Interviewer: The target is a DUF1737 domain-containing protein: MKVYRFITGPDDAKFCHRVTEALNKGWELAGSPSYAFNAASGVMHCGQAVTKVVEGKEYHPDMKLGEQ

The starting binder is an antibody Fv: VH: QVQLVESGGGVVRPGRSLRLSCAASGFTISDYESNWVRQAPGKGLEWVAYISADGNYKYYRDSVKGRFTISRDDSKNTLYLQMNSLRTEDTAVYYCAREDDNDKESWIPGVQLGVWGLGTTVTVSS VL: DIVMTQSPLSLSVTPGEPASISCRSSQSVEDNDDDDLLDWYLQKPGHSPQLLIYLASKRASGVPDRFSGSGSGTEYTLKISRVEAEDVGVYYCMQSFQSPFTFGQGTKLEIK

Here is the predicted structure of the unmutated complex.
């Protein structure tokens, strides 16, 4: 099974730590990061897609993708 | 033992300034996100300001933007709130709060306020 | 701003009976990684607030298992399976999905 996550958060070091933790858990970067102003919150937000191949598992809609 | 102690509250007239201090003990303040939360008399909790662990990111509620500044002196292990141009609606008990020690080996999203001080009272009246 | 609305605002409970408090957000506070950025706090009379539940359903350290949280998206519930005298106080939900972080109005729990 191939799993996709789009990790998002405010422009701060916590976002980088969350992505780094995902990489160390076997996730791989998928494409370039995104960086945009969030008008509702008044701060910049970051996004980074990551993917992971999980062997021996079949996708179900009820799965928590971040826990794979 | 982990502890936060606020000081610097008092009674002031509108338009004046105060600086609140929050002394941290039992942990290094620069390892954690910190916040100020206030509570007007007989009212609920209201988030005021945030500072990131590295000190590079600061967020404020709209009603205090441009008047309040959150800051930190890591050599004194102390968080501050500089409050300028005070208004009667700023009257409240002010708490400093530190992010919770959830799972230090996992980064979870959001802000969880796990450690609170005792509060310091600010009264703004004519 | 995300408005957090609690219901009821006041609750009077016989000791040993269950209690339930709801919290509704004006927009989803569930992120796209399925984390609900919704926490519950208790402020006992004369005390500072204390964290009870984080990420909608996880108990903070030292919180008894009679406290449980549930919900997703815009609707969240705090349940106390058997209310004890020490549970008296004001309960707040808070979202930290988006700045400014916002609390509900509070729910005062009293013993009958």
């Amino acid at each position: 099974m191939k799993v996709y996550r789009f990790i998002t958060g405010p422009d701060d070091a916590k976002f980088c730590h969350r992505v780094t933790e995902a990489l160390n858990k076997g996730w791989e970067l998928a494409g370039s990061p995104s960086y945009a102003f969030n008008a509702a919150s008044g701060v910049m937000h970051c996004g980074q897609a990551v993917t992971k191949v999980v062997e021996g598992k079949e996708y179900h809609p009820d799965m928590k993708l971040g826990e794979q | 033992q982990v502890q936060l102690v606020e000081s610097g509250g008092g009674v002031v007239r509108p338009g004046r300034s105060l600086r609140l201090s929050c002394a941290a003990s039992g942990f290094t303040i620069s390892d954690y996100e910190s916040n100020w939360v206030r509570q007007a008399p007989g009212k609920g909790l209201e988030w005021v300001a945030y500072i990131s662990a590295d000190g590079n990111y600061k967020y404020y509620r709209d009603s205090v933007k441009g008047r309040f500044t959150i800051s930190r002196d890591d050599s004194k292990n102390t968080l501050y709130l500089q409050m300028n141009s005070l208004r009667t609606e700023d009257t409240a008990v002010y708490y400093c709060a530190r992010e919770d020690d959830n799972d230090k080996e996992s980064w979870i999203p959001g802000v969880q306020l796990g450690v609170w001080g005792l509060g310091t009272t600010v009264t703004v009246s004519s | 701003d995300i408005v957090m609305t609690q219901s009821p605002l006041s609750l009077s409970v016989t000791p040993g009976e269950p209690a339930s408090i709801s919290c509704r957000s004006s927009q989803s506070v569930e992120d796209n990684d399925d984390d609900d950025l919704l926490d519950w706090y208790l402020q006992k009379p004369g005390h500072s607030p204390q964290l009870l539940i984080y990420l909608a359903s996880k108990r903070a350290s030292g919180v008894p298992d009679r406290f449980s949280g549930s919900g997703s998206g815009t609707e969240y519930t705090l349940k106390i399976s058997r209310v004890e005298a020490e549970d008296v106080g004001v309960y707040y939900c808070m979202q930290s999905f988006q700045s400014p972080f916002t609390f509900g109005q509070g729910t005062k729990l009293e013993i009958k």

Where do they meet?

Designer: H: and L: mark the binder's heavy and light chains, each numbered sequentially, and target residues have no prefix. CDR-H3 lies against a target helix bearing Lys14, His17, Arg18 and Glu21, and H:Glu33 forms a salt bridge with Lys14. CDR-H2 covers Asp11, Asp12 and Val43, while CDR-L1 meets a strand at Arg5 and Phe6. All structures and binding effects here are computed, not measured.

Interviewer: Does H:Ile108 to Gly gain or lose affinity against the starting design, our reference?

Designer: Neither; predicted affinity is conserved, so the reference stays. Both residues hydrogen-bond to Lys14 through the CDR-H3 backbone, which probably makes the side chain dispensable.

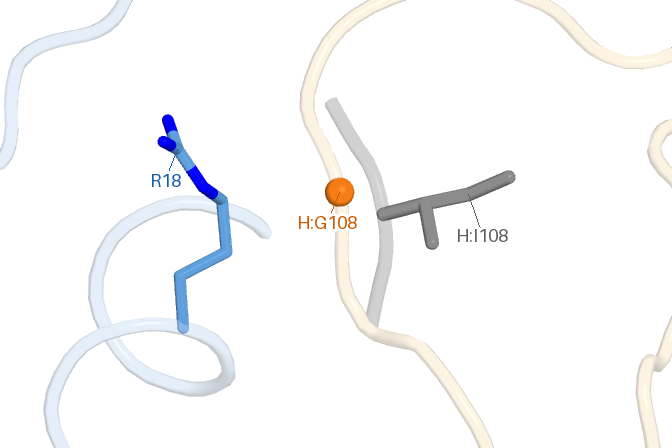
H:Ile108 to Gly near Arg18, with the old side chain gray, the new one orange and the target blue. Only one of the repeated predictions is pictured each time, with dashes for its possible hydrogen bonds; the discussion ignores those that don't recur across predictions.

Interviewer: Were the binder to carry H:Tyr57 to Val, how would it fare?

Designer: Better, by prediction, and this becomes the reference. The CDR-H2 tyrosine lies against Asp11 and Asp12 and hydrogen-bonds to Asp11, whereas valine rests on Pro10. H:Asp54 gains contact with Asp12 and a hydrogen bond to the Ala13 backbone, and L:Asp34 reaches Lys64, though H:Ser106 loses its backbone bond to Glu21. The smaller side chain may let the loop settle closer.

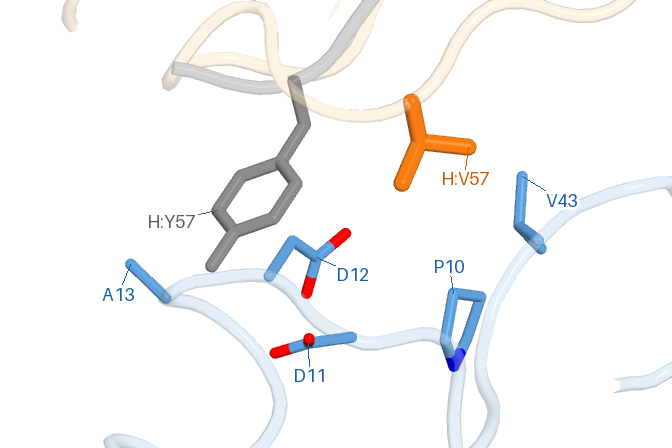
H:Tyr57 to Val, with target Pro10, Asp11, Asp12, Ala13 and Val43.

Interviewer: Does H:Ser106 to Val improve or worsen binding?

Designer: It worsens predicted binding, so serine stays. This CDR-H3 serine only grazes Glu21. Valine makes no lasting contact, and neighbouring H:Trp107 stops packing against Glu21. Branching close to the backbone may disturb the loop.

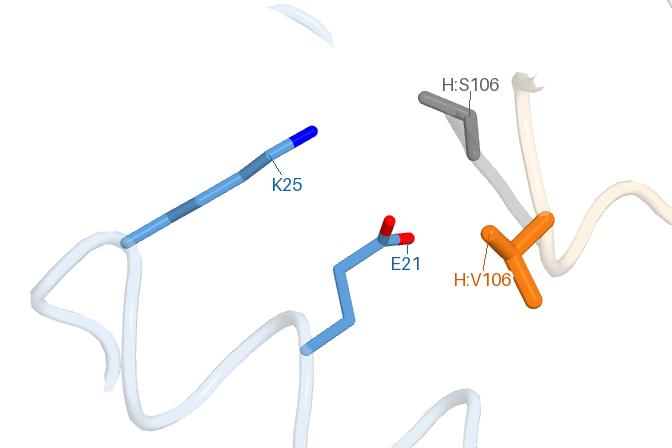
H:Ser106 to Val, with target Glu21 and Lys25.

Interviewer: How would you class H:Tyr59 to Thr: stronger binder, weaker binder or no change?

Designer: No change is predicted, and it is not kept. The CDR-H2 tyrosine brushes Pro10, Ser41, Val43 and His45. Threonine brushes just Ser41 and Val43, while H:Val57 gains packing against Val43. The ring seems to contribute little.

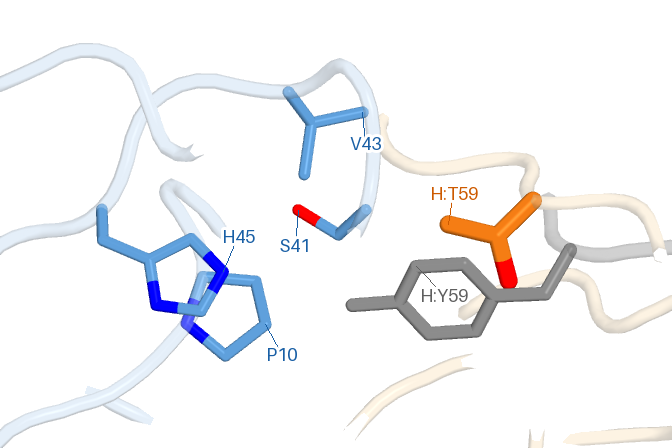
H:Tyr59 to Thr, with target Pro10, Ser41, Val43 and His45.

Interviewer: Following H:Trp107 to Tyr, how does the design compare with the reference?

Designer: It is expected to bind comparably, so tryptophan remains. Tryptophan spreads across Lys14, His17, Arg18 and Glu21 on the helix. Tyrosine covers only His17 and Glu21 but keeps the backbone hydrogen bond to Glu21, so a smaller aromatic apparently suffices.

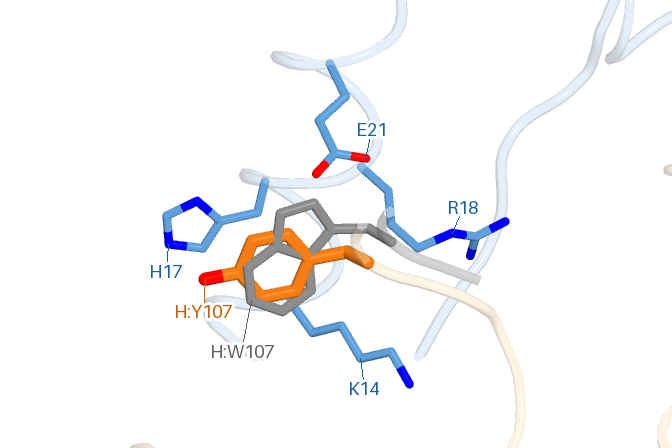
H:Trp107 to Tyr, with target Lys14, His17, Arg18 and Glu21.

Interviewer: Does L:Asn32 to Tyr gain or lose affinity?

Designer: It loses predicted affinity and is dropped. The CDR-L1 asparagine hydrogen-bonds to the Phe6 backbone, while tyrosine merely skims that residue. L:Asp34 also leaves Lys64. New packing of H:Tyr59 against Ser41 and H:Pro109 against Arg18 apparently cannot compensate.

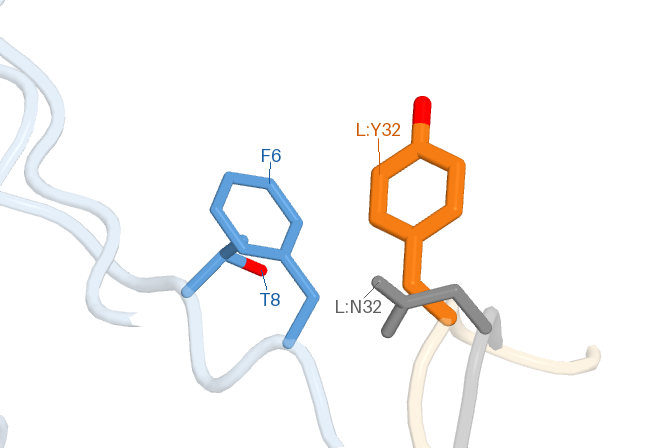
L:Asn32 to Tyr, with target Phe6 and Thr8.

Interviewer: How would a design carrying H:Glu105 to His fare?

Designer: On par in the predictions, leaving the reference unchanged. This CDR-H3 glutamate hardly reaches Glu21, and histidine has no stable contact. Removing a negative charge near another might help, but the pair is probably too peripheral to matter. H:Val57 again picks up Val43.

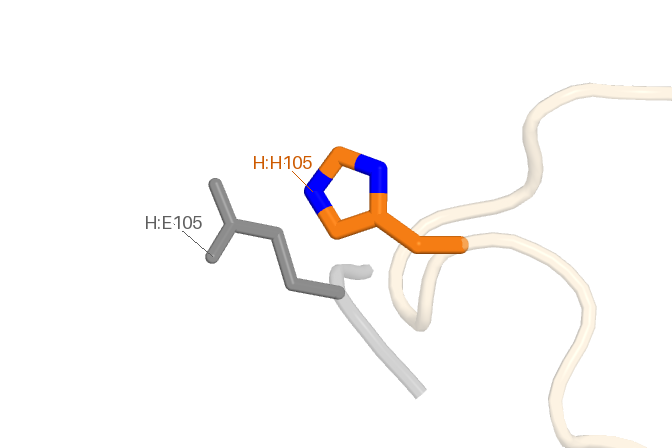
H:Glu105 to His, with the old binder overlaid on the new pose and no target residue close enough to draw.

Interviewer: Can you tell me whether L:Asp33 to Trp improves or worsens binding?

Designer: It worsens computed binding, so aspartate stays. Its salt bridge with Arg5 gives way to tryptophan packing against Tyr4, Arg5, Trp27, Leu65 and Gly66. At this part of the target, pairing the charge seems worth more than covering a broad surface.

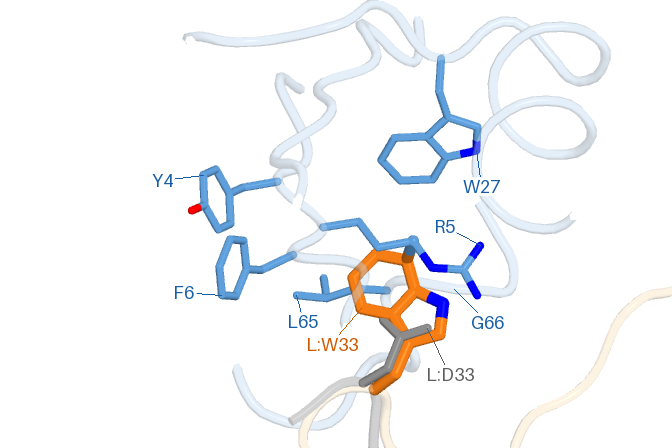
L:Asp33 to Trp, with target Tyr4, Arg5, Phe6, Trp27, Leu65 and Gly66.

Interviewer: Is L:Asn32 to Trp a stronger binder, a weaker one or no change?

Designer: A weaker binder is predicted, and it is set aside. Tryptophan only brushes Phe6 and Thr8, and both the Phe6 hydrogen bond and the L:Asp34 contact with Lys64 disappear, as with tyrosine. A short amide probably meets the strand's backbone in a way these bulky rings cannot.

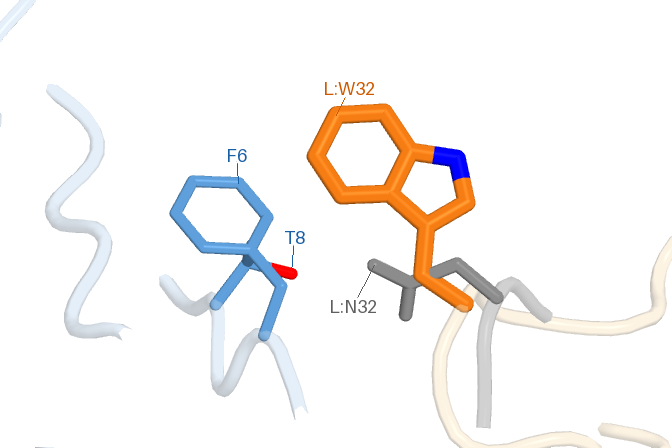
L:Asn32 to Trp, with target Phe6 and Thr8.

Interviewer: Following H:Asp54 to Trp, H:Trp107 to Tyr, H:Gly110 to Gln and L:Asp33 to Glu together, how does binding compare?

Designer: It is modelled as worse, and none is kept. H:Trp54 lies across Asp11, Asp12 and Ala13, trading the hydrogen bond to Ala13 for one from its own backbone to Asp12. H:Tyr107 contacts Arg18 and Glu21 but not Lys14 or His17, and its backbone bond moves from Glu21 to Arg18. H:Gln110 loses glycine's backbone bond to Lys14, while L:Glu33 preserves the Arg5 salt bridge.

Elsewhere, H:Ser52, H:Asn56 and H:Glu99 gain polar contacts with Asp12, Asp11 and Lys14 respectively, and L:Asp34 loses Lys64. The tyrosine is neutral alone, but no single replacement can be blamed here.

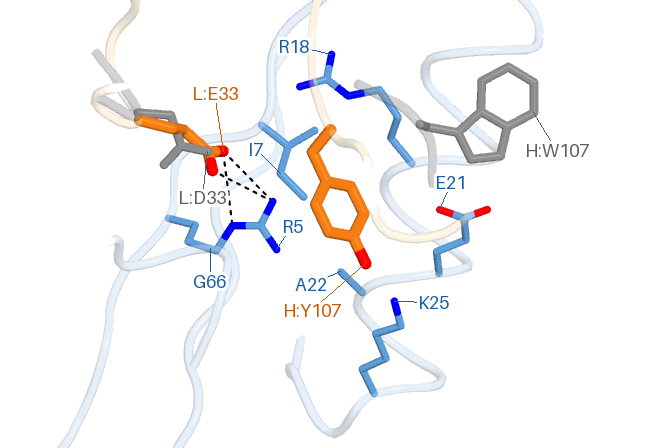
H:Trp107 to Tyr and L:Asp33 to Glu, with the old binder overlaid on the new pose and target residues including Arg5, Arg18 and Glu21.

Interviewer: Does H:Trp107 to Phe gain or lose affinity?

Designer: Neither; computed affinity holds, and the reference stands. Phenylalanine still covers Lys14, His17 and Glu21, giving up Arg18 and the backbone bond to Glu21. Together with tyrosine, this suggests that any of these flat rings can lie against the helix.

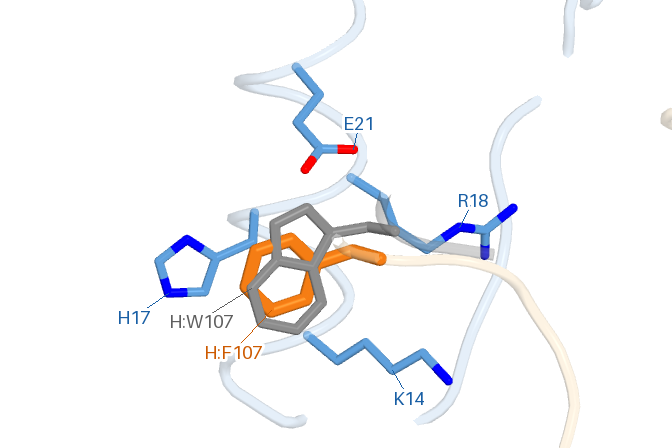
H:Trp107 to Phe, with target Lys14, His17, Arg18 and Glu21.

Interviewer: Were the binder to carry L:Ser99 to Val, how would it fare?

Designer: It is predicted to match the reference, so serine remains. Neither residue at this CDR-L3 position holds a contact with the target, which fits that result.

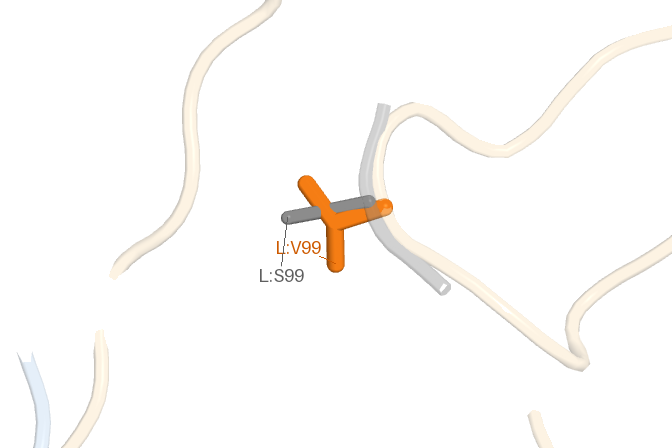
L:Ser99 to Val, with no target residue close enough to draw.

Interviewer: Does H:Ile108 to Asp improve or worsen binding?

Designer: Neither; the prediction looks neutral, and isoleucine stays. The backbone hydrogen bond to Lys14 persists, and the new acid forms no salt bridge with it. As with glycine, the main chain seems to do the work.

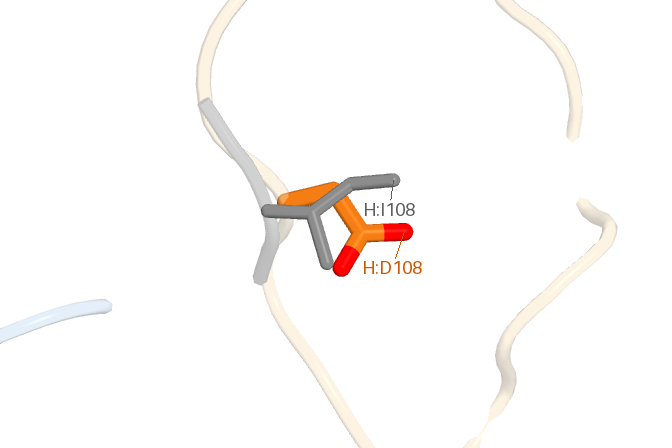
H:Ile108 to Asp, with no target residue near enough to show.

Interviewer: Where does H:Tyr59 to Met fall: stronger, weaker or no change?

Designer: Stronger, as modelled, and it becomes the reference. Methionine settles against Ser41, where tyrosine makes only glancing contacts. H:Val57 gains Val43, and CDR-L3 joins in, with L:Gln98 against Ala40 and L:Ser99 against Ser41. A long, flexible side chain may fit here better than a rigid ring or short threonine. The Val43 contact also appears in neutral designs, so it is unlikely to explain the gain alone.

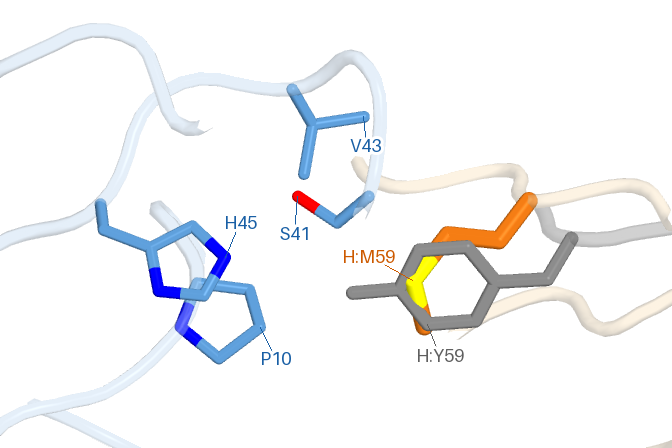
H:Tyr59 to Met, with target Pro10, Ser41, Val43 and His45.

Interviewer: Following H:Tyr50 to Trp, H:Gly55 to Arg, H:Asp103 to Ala and H:Ser106 to Tyr, how does the design compare?

Designer: It is predicted to bind better, and all four are carried forward. Before and after, position H:50 only grazes Asp12, and H:55 and H:103 make no lasting contact. H:Ser106 brushes Glu21 and Lys25, and its replacement just Glu21. H:Met59 gains Val43, while backbone bonds from H:Trp107 to Glu21 and H:Gly110 to Lys14 are lost. These contacts do not explain the gain, and no replacement can be credited individually.

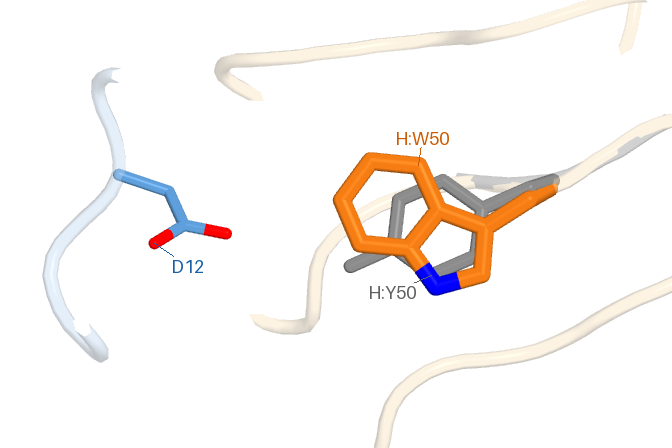
H:Tyr50 to Trp, with target Asp12.

Interviewer: Which design is best overall?

Designer: That one, which combines those four replacements with H:Tyr57 to Val and H:Tyr59 to Met. Its predicted binding is far better than the starting design's, and its interface is modelled with confidence.

Its sequence is: VH: QVQLVESGGGVVRPGRSLRLSCAASGFTISDYESNWVRQAPGKGLEWVAWISADRNVKMYRDSVKGRFTISRDDSKNTLYLQMNSLRTEDTAVYYCAREDDNAKEYWIPGVQLGVWGLGTTVTVSS VL: DIVMTQSPLSLSVTPGEPASISCRSSQSVEDNDDDDLLDWYLQKPGHSPQLLIYLASKRASGVPDRFSGSGSGTEYTLKISRVEAEDVGVYYCMQSFQSPFTFGQGTKLEIK

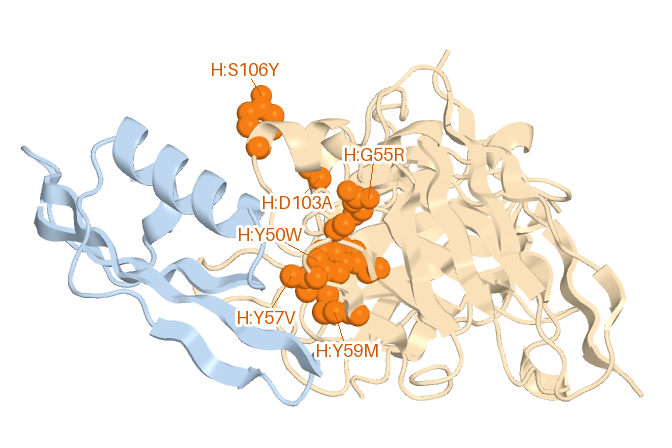
The final complex, with the target pale blue, the binder pale orange and side chains that differ from the start as orange spheres.

Interviewer: What does this target want from a binder?

Designer: Along the strand, the predictions favor short polar partners: L:Asn32 for the Phe6 backbone and L:Asp33 for Arg5. The best design also pairs acids with the target's lysines, H:Glu33 with Lys14 and L:Asp35 with Lys64, though neither is tested by replacement.

On the helix, an aromatic at H:107 supplies the packing, with tryptophan, tyrosine and phenylalanine about equal. H:108 holds Lys14 through its backbone and tolerates very different side chains.

Around Pro10, Ser41 and Val43, the predictions favor nonaromatic hydrophobic residues, compact valine at H:57 and flexible methionine at H:59. Beside them, H:Asp54 and H:Asn56 hydrogen-bond to the backbone of Ala13 and Asp11. They disfavor valine at H:106 and bulky aromatics at L:32 or L:33, even where a ring would touch more of the target.